Researcher: The target is the ethyl tert-butyl ether degradation protein EthD.

Target sequence: MASITILYPSGHDFDIKYYLQTHMPLVSASWKGEGLKSWEITQFAPGQIYQIQAILKFESLAAWEAASTGKNSETVFGDIPNFTTAKPVVIKGTIHGSENVV

Starting minibinder: NNSSSMSDAELERLMERVVTLARRGASEEEILRVASREARRAGVSERAVRRLRKVTRAYIWNFDINGGEGHERASARALDRYIEIVRSQ

A model of the two together, with the target as the first chain:
Amino acid sequence: MASITILYPSGHDFDIKYYLQTHMPLVSASWKGEGLKSWEITQFAPGQIYQIQAILKFESLAAWEAASTGKNSETVFGDIPNFTTAKPVVIKGTIHGSENVV
Amino acid sequence: NNSSSMSDAELERLMERVVTLARRGASEEEILRVASREARRAGVSERAVRRLRKVTRAYIWNFDINGGEGHERASARALDRYIEIVRSQ
Repeated sequence: MASITILYPSGHDFDIKYYLQTHMPLVSASWKGEGLKSWEITQFAPGQIYQIQAILKFESLAAWEAASTGKNSETVFGDIPNFTTAKPVVIKGTIHGSENVV
Repeated sequence: NNSSSMSDAELERLMERVVTLARRGASEEEILRVASREARRAGVSERAVRRLRKVTRAYIWNFDINGGEGHERASARALDRYIEIVRSQ
């Protein structure tokens, strides 16, 4: 299992309504058959260097590379200008553990 | 409309120019301007130029997001899209 962290810098317009209602459903539809397992969106508190974080969980780092360079990548990446002028920073890695602490 | 304005070989050279500019850190605006200008000079229709720009923008974002990793596969897919656009419009 891999985690893809996408961070959108502060100081840019970001349409979170479009992001949640249009872009993220597009990501789901585009990559559910290409190793995407789940996603989570965080809006950070004001005054920080990043404003929005997306965490995408993929089957593997190889699945992420295949999806992000695959047939649906043009559709997903081409949609970014519809919600932000920010250029995201992407950090990725292998998940070594998780737990829901009730 | 002008579906044979650029050959596959010319489109390959265009894609190579886009890749070179992306690897040099050229801005999205500069890369899109260069690609649009070259396509227009070759007689590509304005509808097809708009489609080429969308493909090129998606390639640039892919390059930036992956830090240039997988650029050969991404550029090959973008080239296939260039060829499809020119042949179909």

Modeller: Every structure and binding outcome here is a prediction from a modelled interface, not a measurement.

Researcher: Binder R77, in helix 4, hydrogen-bonds to the backbone of target T69 and G70 and lies against G70 and K71. What does R77->L do?

Modeller: It is predicted to be neutral, so the starting design remains the current lead. Leucine keeps only the contact with target G70. Arginine's hydrogen bonds may add little net benefit, perhaps because pinning down a long, flexible side chain has a cost.

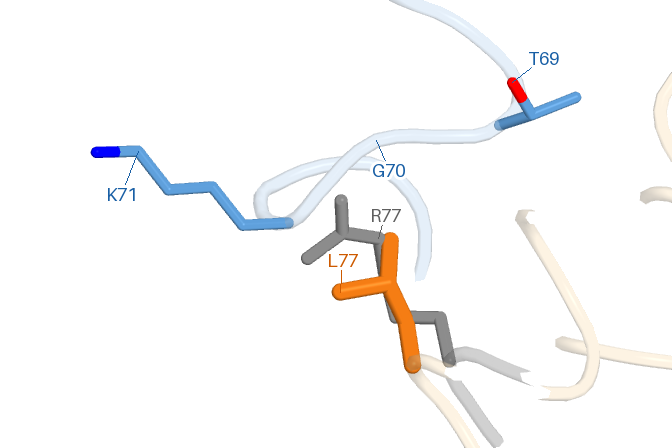
Binder R77->L beside target T69, G70 and K71, with the old side chain in gray, the new one in orange and target residues in blue. Dashes in these pictures mark polar contacts in a single prediction; the discussion ignores those that don't recur across predictions.

Researcher: In the same helix, binder R81 forms a salt bridge with target E74. How does R81->E fare?

Modeller: It scores below the current lead and is dropped. The model cannot place this mutant reliably, so there are no new contacts to interpret. Repulsion from target E74 is a plausible cause.

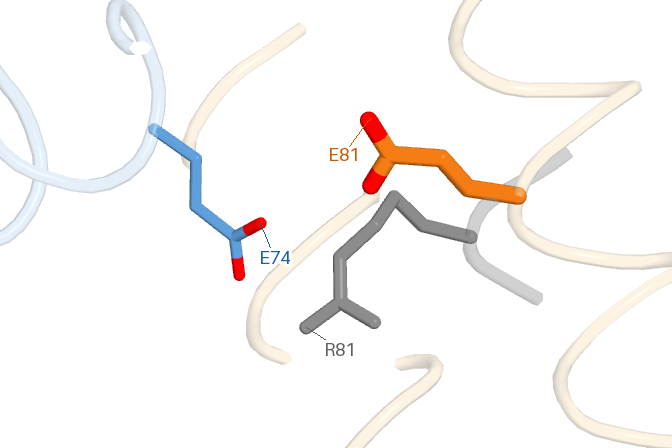
Binder R81->E shown with target E74.

Researcher: Binder W61, in helix 3, rests against target F77, I80, K87 and P88. What about W61->L?

Modeller: The mutant comes out about level in the prediction, and tryptophan stays. Leucine touches only target F77. A smaller hydrophobic side chain apparently suffices in this design, despite covering less of the target.

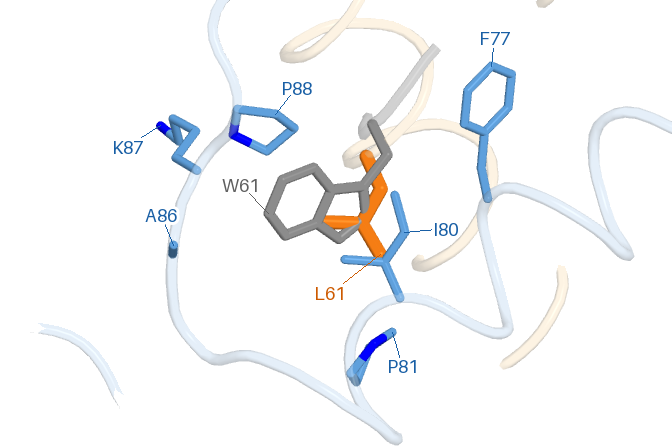
Binder W61->L among target F77, I80, P81, A86, K87 and P88.

Researcher: One turn along, binder I65 sits against target W64, F77 and V90. What happens with I65->R?

Modeller: That is a predicted loss, so isoleucine is retained. No dependable bound arrangement emerges for the mutant. The target patch is aromatic and aliphatic, and burying a charge there would probably strip it of water without offering a partner.

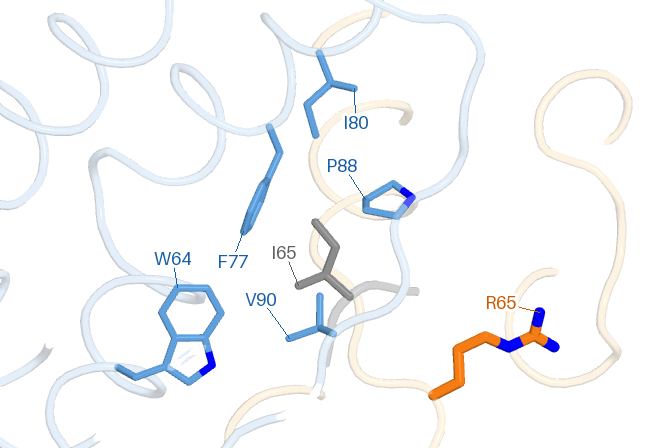
Binder I65->R, laid onto the earlier design's pose, with target W64, F77, I80, P88 and V90.

Researcher: Its neighbour in helix 3, N66, hydrogen-bonds to target W64, S68 and K92. How does N66->R compare?

Modeller: It gives a large predicted gain and becomes the current lead. Arginine forms a salt bridge with target E65, hydrogen-bonds to S68 and lies against T69. Elsewhere, binder R57 and W61 gain contact with target P81, and W61 also reaches target A86. The longer side chain seems to suit this polar stretch of helix, though the contacts gained farther away may contribute too.

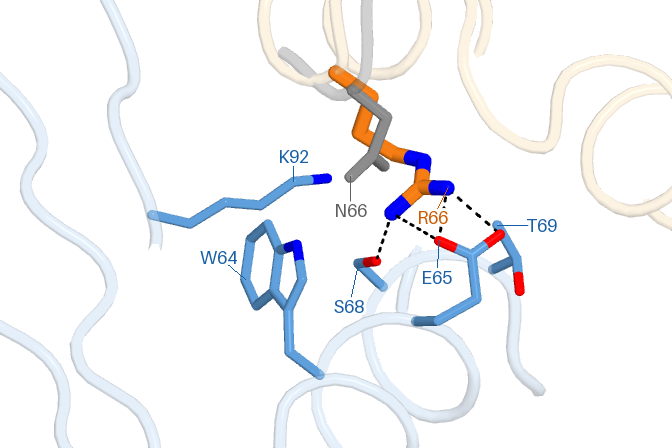
Binder N66->R with target W64, E65, S68, T69 and K92.

Researcher: With R66 in place, binder R77 hydrogen-bonds to the backbone of target G70 and touches G70 and K71. What does R77->N give?

Modeller: It comes out ahead in the prediction and is carried forward. Asparagine hydrogen-bonds to the backbone of both T69 and G70 on the target, while binder R73 gains contact with target A66. A short amide may satisfy this backbone at less cost in flexibility than arginine, making bonds that leucine's side chain cannot.

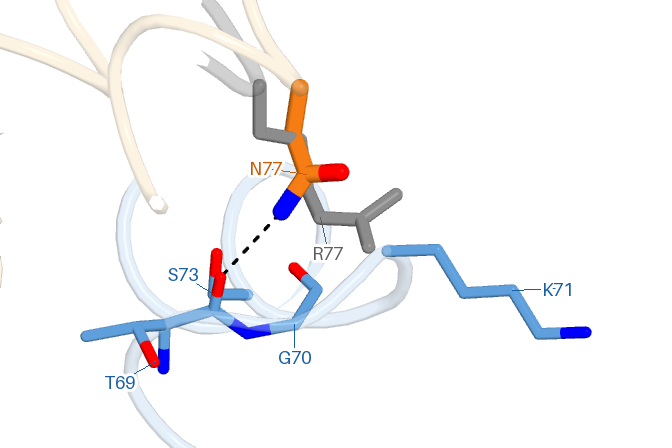
Binder R77->N near target T69, G70, K71 and S73.

Researcher: Binder W61 now contacts target I80, P81, A86 and K87. What is the result of W61->T?

Modeller: It is predicted to be deleterious, and the current lead stands. Threonine touches only target F77, and the salt bridge from binder D64 to target K87 disappears. Since leucine is tolerated, albeit in the starting design, this position probably needs more hydrophobic bulk or better helix support than threonine offers.

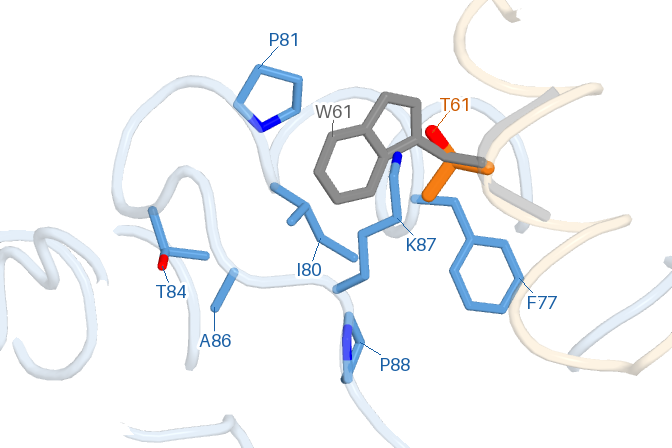
Binder W61->T with target residues including F77, I80, P81, A86 and K87.

Researcher: Binder N62, in helix 3, hydrogen-bonds to the backbone of target S68 and leans on target F77. What about N62->G?

Modeller: The mutant scores far above the current lead and replaces it. Glycine only grazes target F77, but binder I65 gains contact with target W64, and binder A74 with target T69. Binder R66 now bonds to the backbone of target S68, giving up its earlier S68 hydrogen bond and its salt bridge with target E65. Binder W61 also loses target A86. My inference is that removing the side chain lets its neighbours settle more favorably against the target.

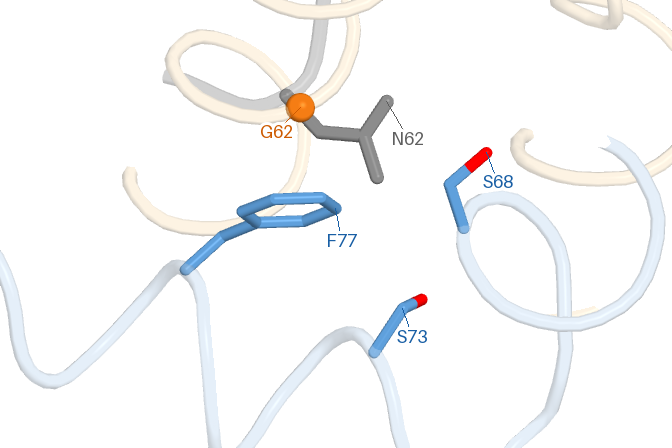
Binder N62->G beside target S68, S73 and F77.

Researcher: In this design, binder R81 both lies against target E74 and forms a salt bridge with it. How does R81->E do here?

Modeller: It brings a large predicted loss and is not kept. The glutamate sits close to target E74, so attraction presumably turns into repulsion. Binder W61 trades target K87 for F77, binder I65 picks up target I80, and binder R66 loses its contact with target T69.

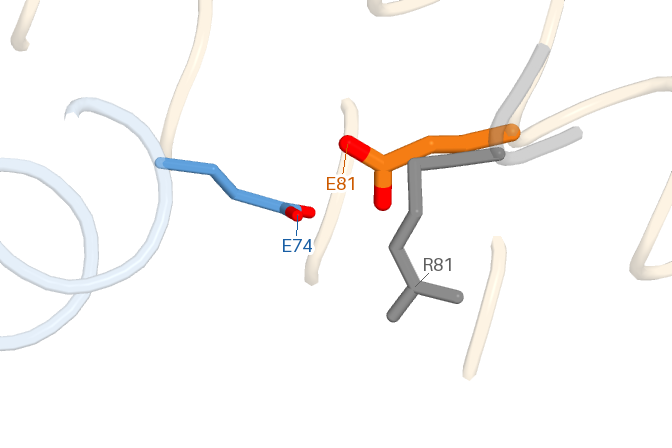
Binder R81->E next to target E74.

Researcher: And R81->D, replacing that same partner of target E74 with a shorter acid?

Modeller: By the model, this mutant is less likely to bind, so arginine stays. Aspartate finds a salt bridge with target K71 but remains near the negative charge of E74, and binder A74 loses target T69. The new pairing may soften the penalty relative to glutamate without cancelling it.

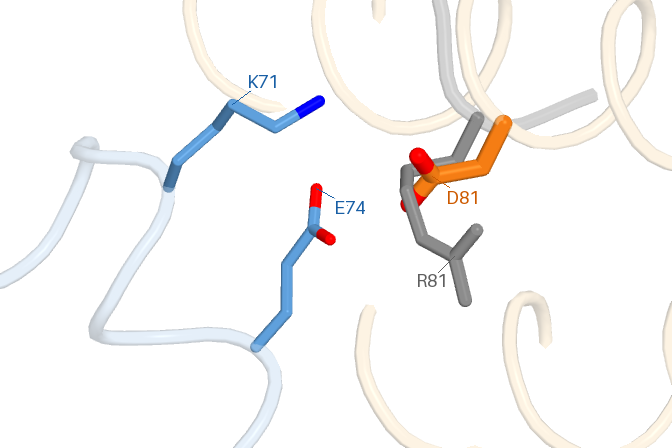
Binder R81->D with target K71 and E74.

Researcher: Binder D64, in helix 3, rests against target K87 and pairs with its charge. What does D64->E change?

Modeller: The prediction is essentially unchanged, and the current lead keeps aspartate. Glutamate preserves both the contact and the salt bridge with target K87. That flexible lysine can probably accommodate an acid of either length.

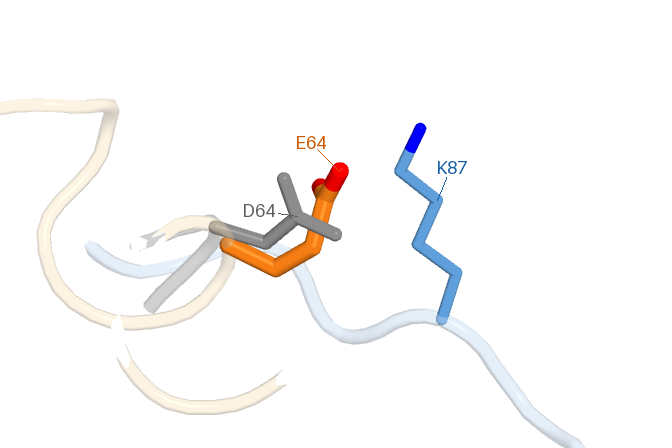
Binder D64->E beside target K87.

Researcher: Binder R66 hydrogen-bonds to the backbone of target S68 and lies along S68 and T69. How does R66->S fare?

Modeller: It comes out far behind in the prediction and is set aside. Serine makes only a glancing contact with target K92 and seems too short to reach target S68 and T69. Together with arginine's advantage over asparagine, this suggests that reach matters here as well as the ability to hydrogen-bond.

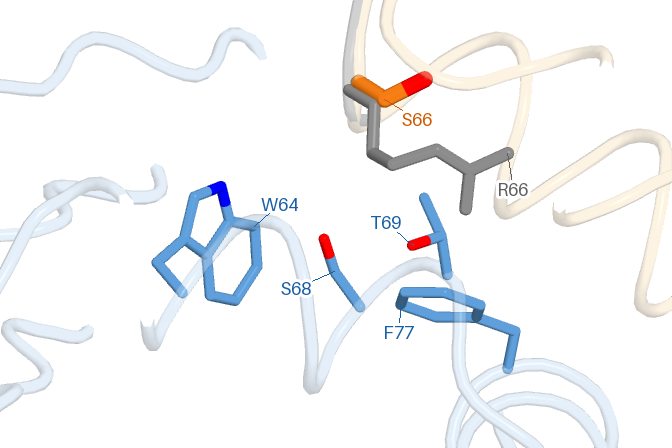
Binder R66->S with target W64, S68, T69 and F77.

Researcher: Binder E69, in the loop between helices 3 and 4, forms a salt bridge with target K92. What follows from E69->P?

Modeller: The substitution is predicted to be strongly deleterious, so glutamate remains. Proline loses the salt bridge and merely brushes target T69. Binder R66 gains a backbone hydrogen bond to target K92, while binder A74 loses target T69. Either the missing charge or proline's constraint on the loop could be responsible, and this mutant cannot separate them.

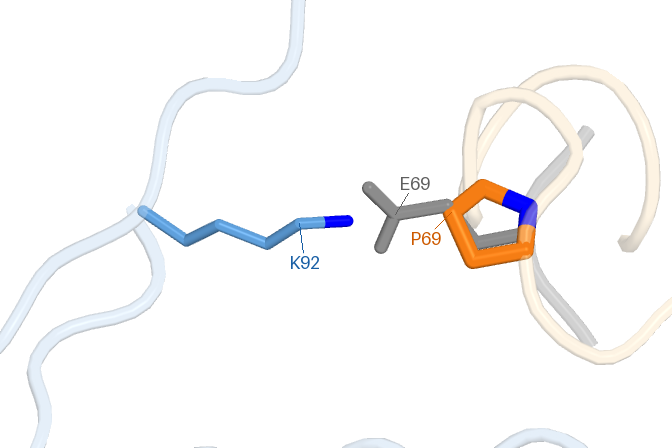
Binder E69->P shown with target K92.

Researcher: Binder A58, in helix 3, sits against target E74. What about A58->R?

Modeller: It scores far below the current lead and is dropped. Arginine touches target E74 and G78 without forming a salt bridge. Binder R57, A74 and R81 lose their close fit against target P81, T69 and E74, respectively. The extra bulk probably disturbs how both helices sit, even with an opposite charge nearby.

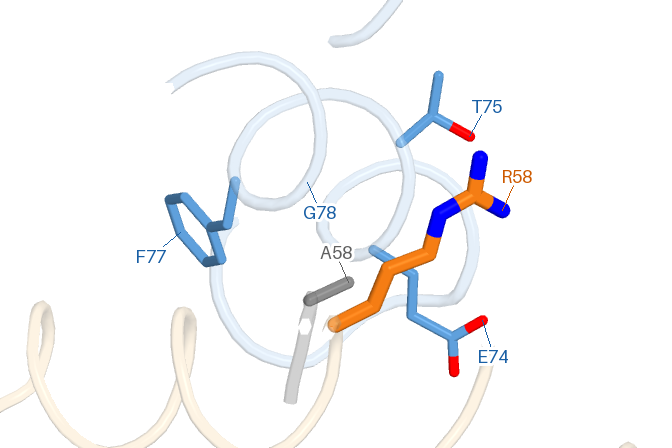
Binder A58->R among target E74, T75, F77 and G78.

Researcher: In helix 4, binder R73 hydrogen-bonds to the backbone of target A66, and both bonds to and rests on target T69. What does R73->Y do?

Modeller: The model makes it much less likely to bind, and arginine is retained. Tyrosine lies against target G70 and K71, and the binder shifts position. Binder K54 and A58 reach target P81, and binder W61 reaches target A86. However, binder R57 leaves target P81, binder A58 leaves target E74, and binder E69 loses its salt bridge with target K92. Arginine's hydrogen bonds likely help set the binder's orientation in a way the rigid ring cannot.

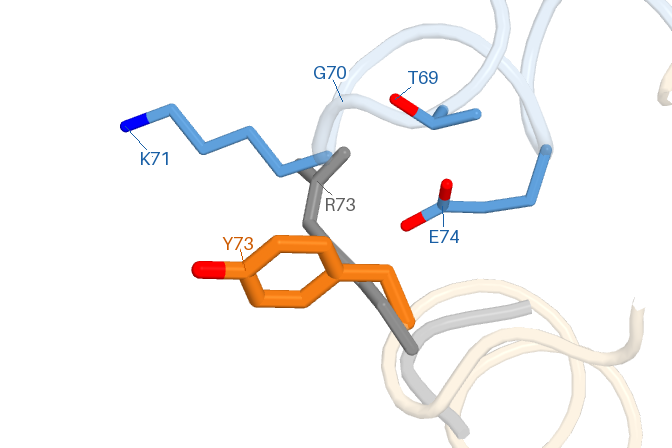
Binder R73->Y, with the old binder laid onto the new pose, near target T69, G70, K71 and E74.

Researcher: Returning to binder A58 and its contact with target E74, how does A58->P compare?

Modeller: The predicted loss is large, so alanine stays. Proline contacts target E74, F77 and G78, but binder R57 loses target P81 and binder R81 no longer lies snugly against target E74. Proline lacks the backbone hydrogen a helix needs and may distort helix 3. With the arginine result, this points to a need for a small, helix-friendly residue.

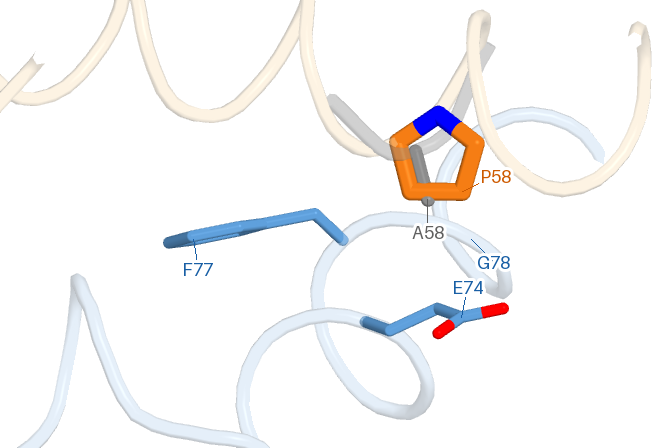
Binder A58->P beside target E74, F77 and G78.

Researcher: Which design comes out best overall?

Modeller: The one carrying N62->G/N66->R/R77->N. It scores far above the starting design, and its interface is predicted with confidence.

Final sequence: NNSSSMSDAELERLMERVVTLARRGASEEEILRVASREARRAGVSERAVRRLRKVTRAYIWGFDIRGGEGHERASANALDRYIEIVRSQ

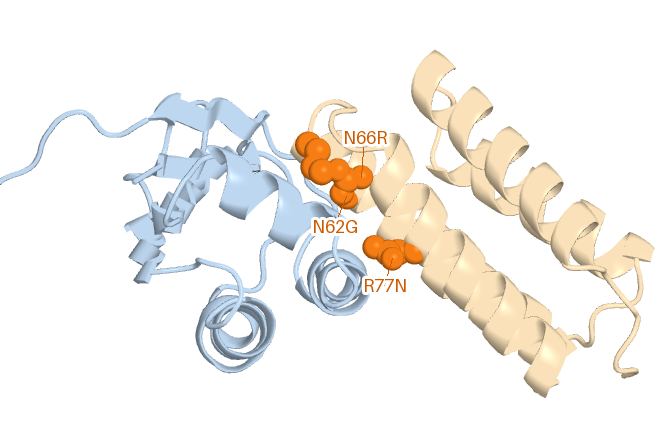
The whole final complex, with the target in pale blue, the binder in pale orange and the side chains that differ from the start as orange spheres.

Researcher: What does this target want from a binder?

Modeller: The predictions favor a hydrophobic centre on helix 3, with binder I65 against target W64, F77 and V90, and binder W61 against target I80, P81, K87 and P88. Leucine may also serve at 61. Nearby, they favor small residues: alanine at binder position 58 and glycine at 62.

Along target A66 to T69, they favor hydrogen-bonding side chains of suitable length: long arginines at binder positions 66 and 73, and a short asparagine at 77. Complementary charges complete the interface, with binder R81 facing target E74, binder E69 facing target K92, and either acid at binder position 64 facing target K87.

On the binder, the predictions argue against an acid at 81, arginine at 58 or 65, proline at 58 or 69, threonine at 61, serine at 66 and tyrosine at 73. They also favor judging a side chain by its effect on the whole interface, since at position 62 giving up a hydrogen bond comes with a large predicted gain.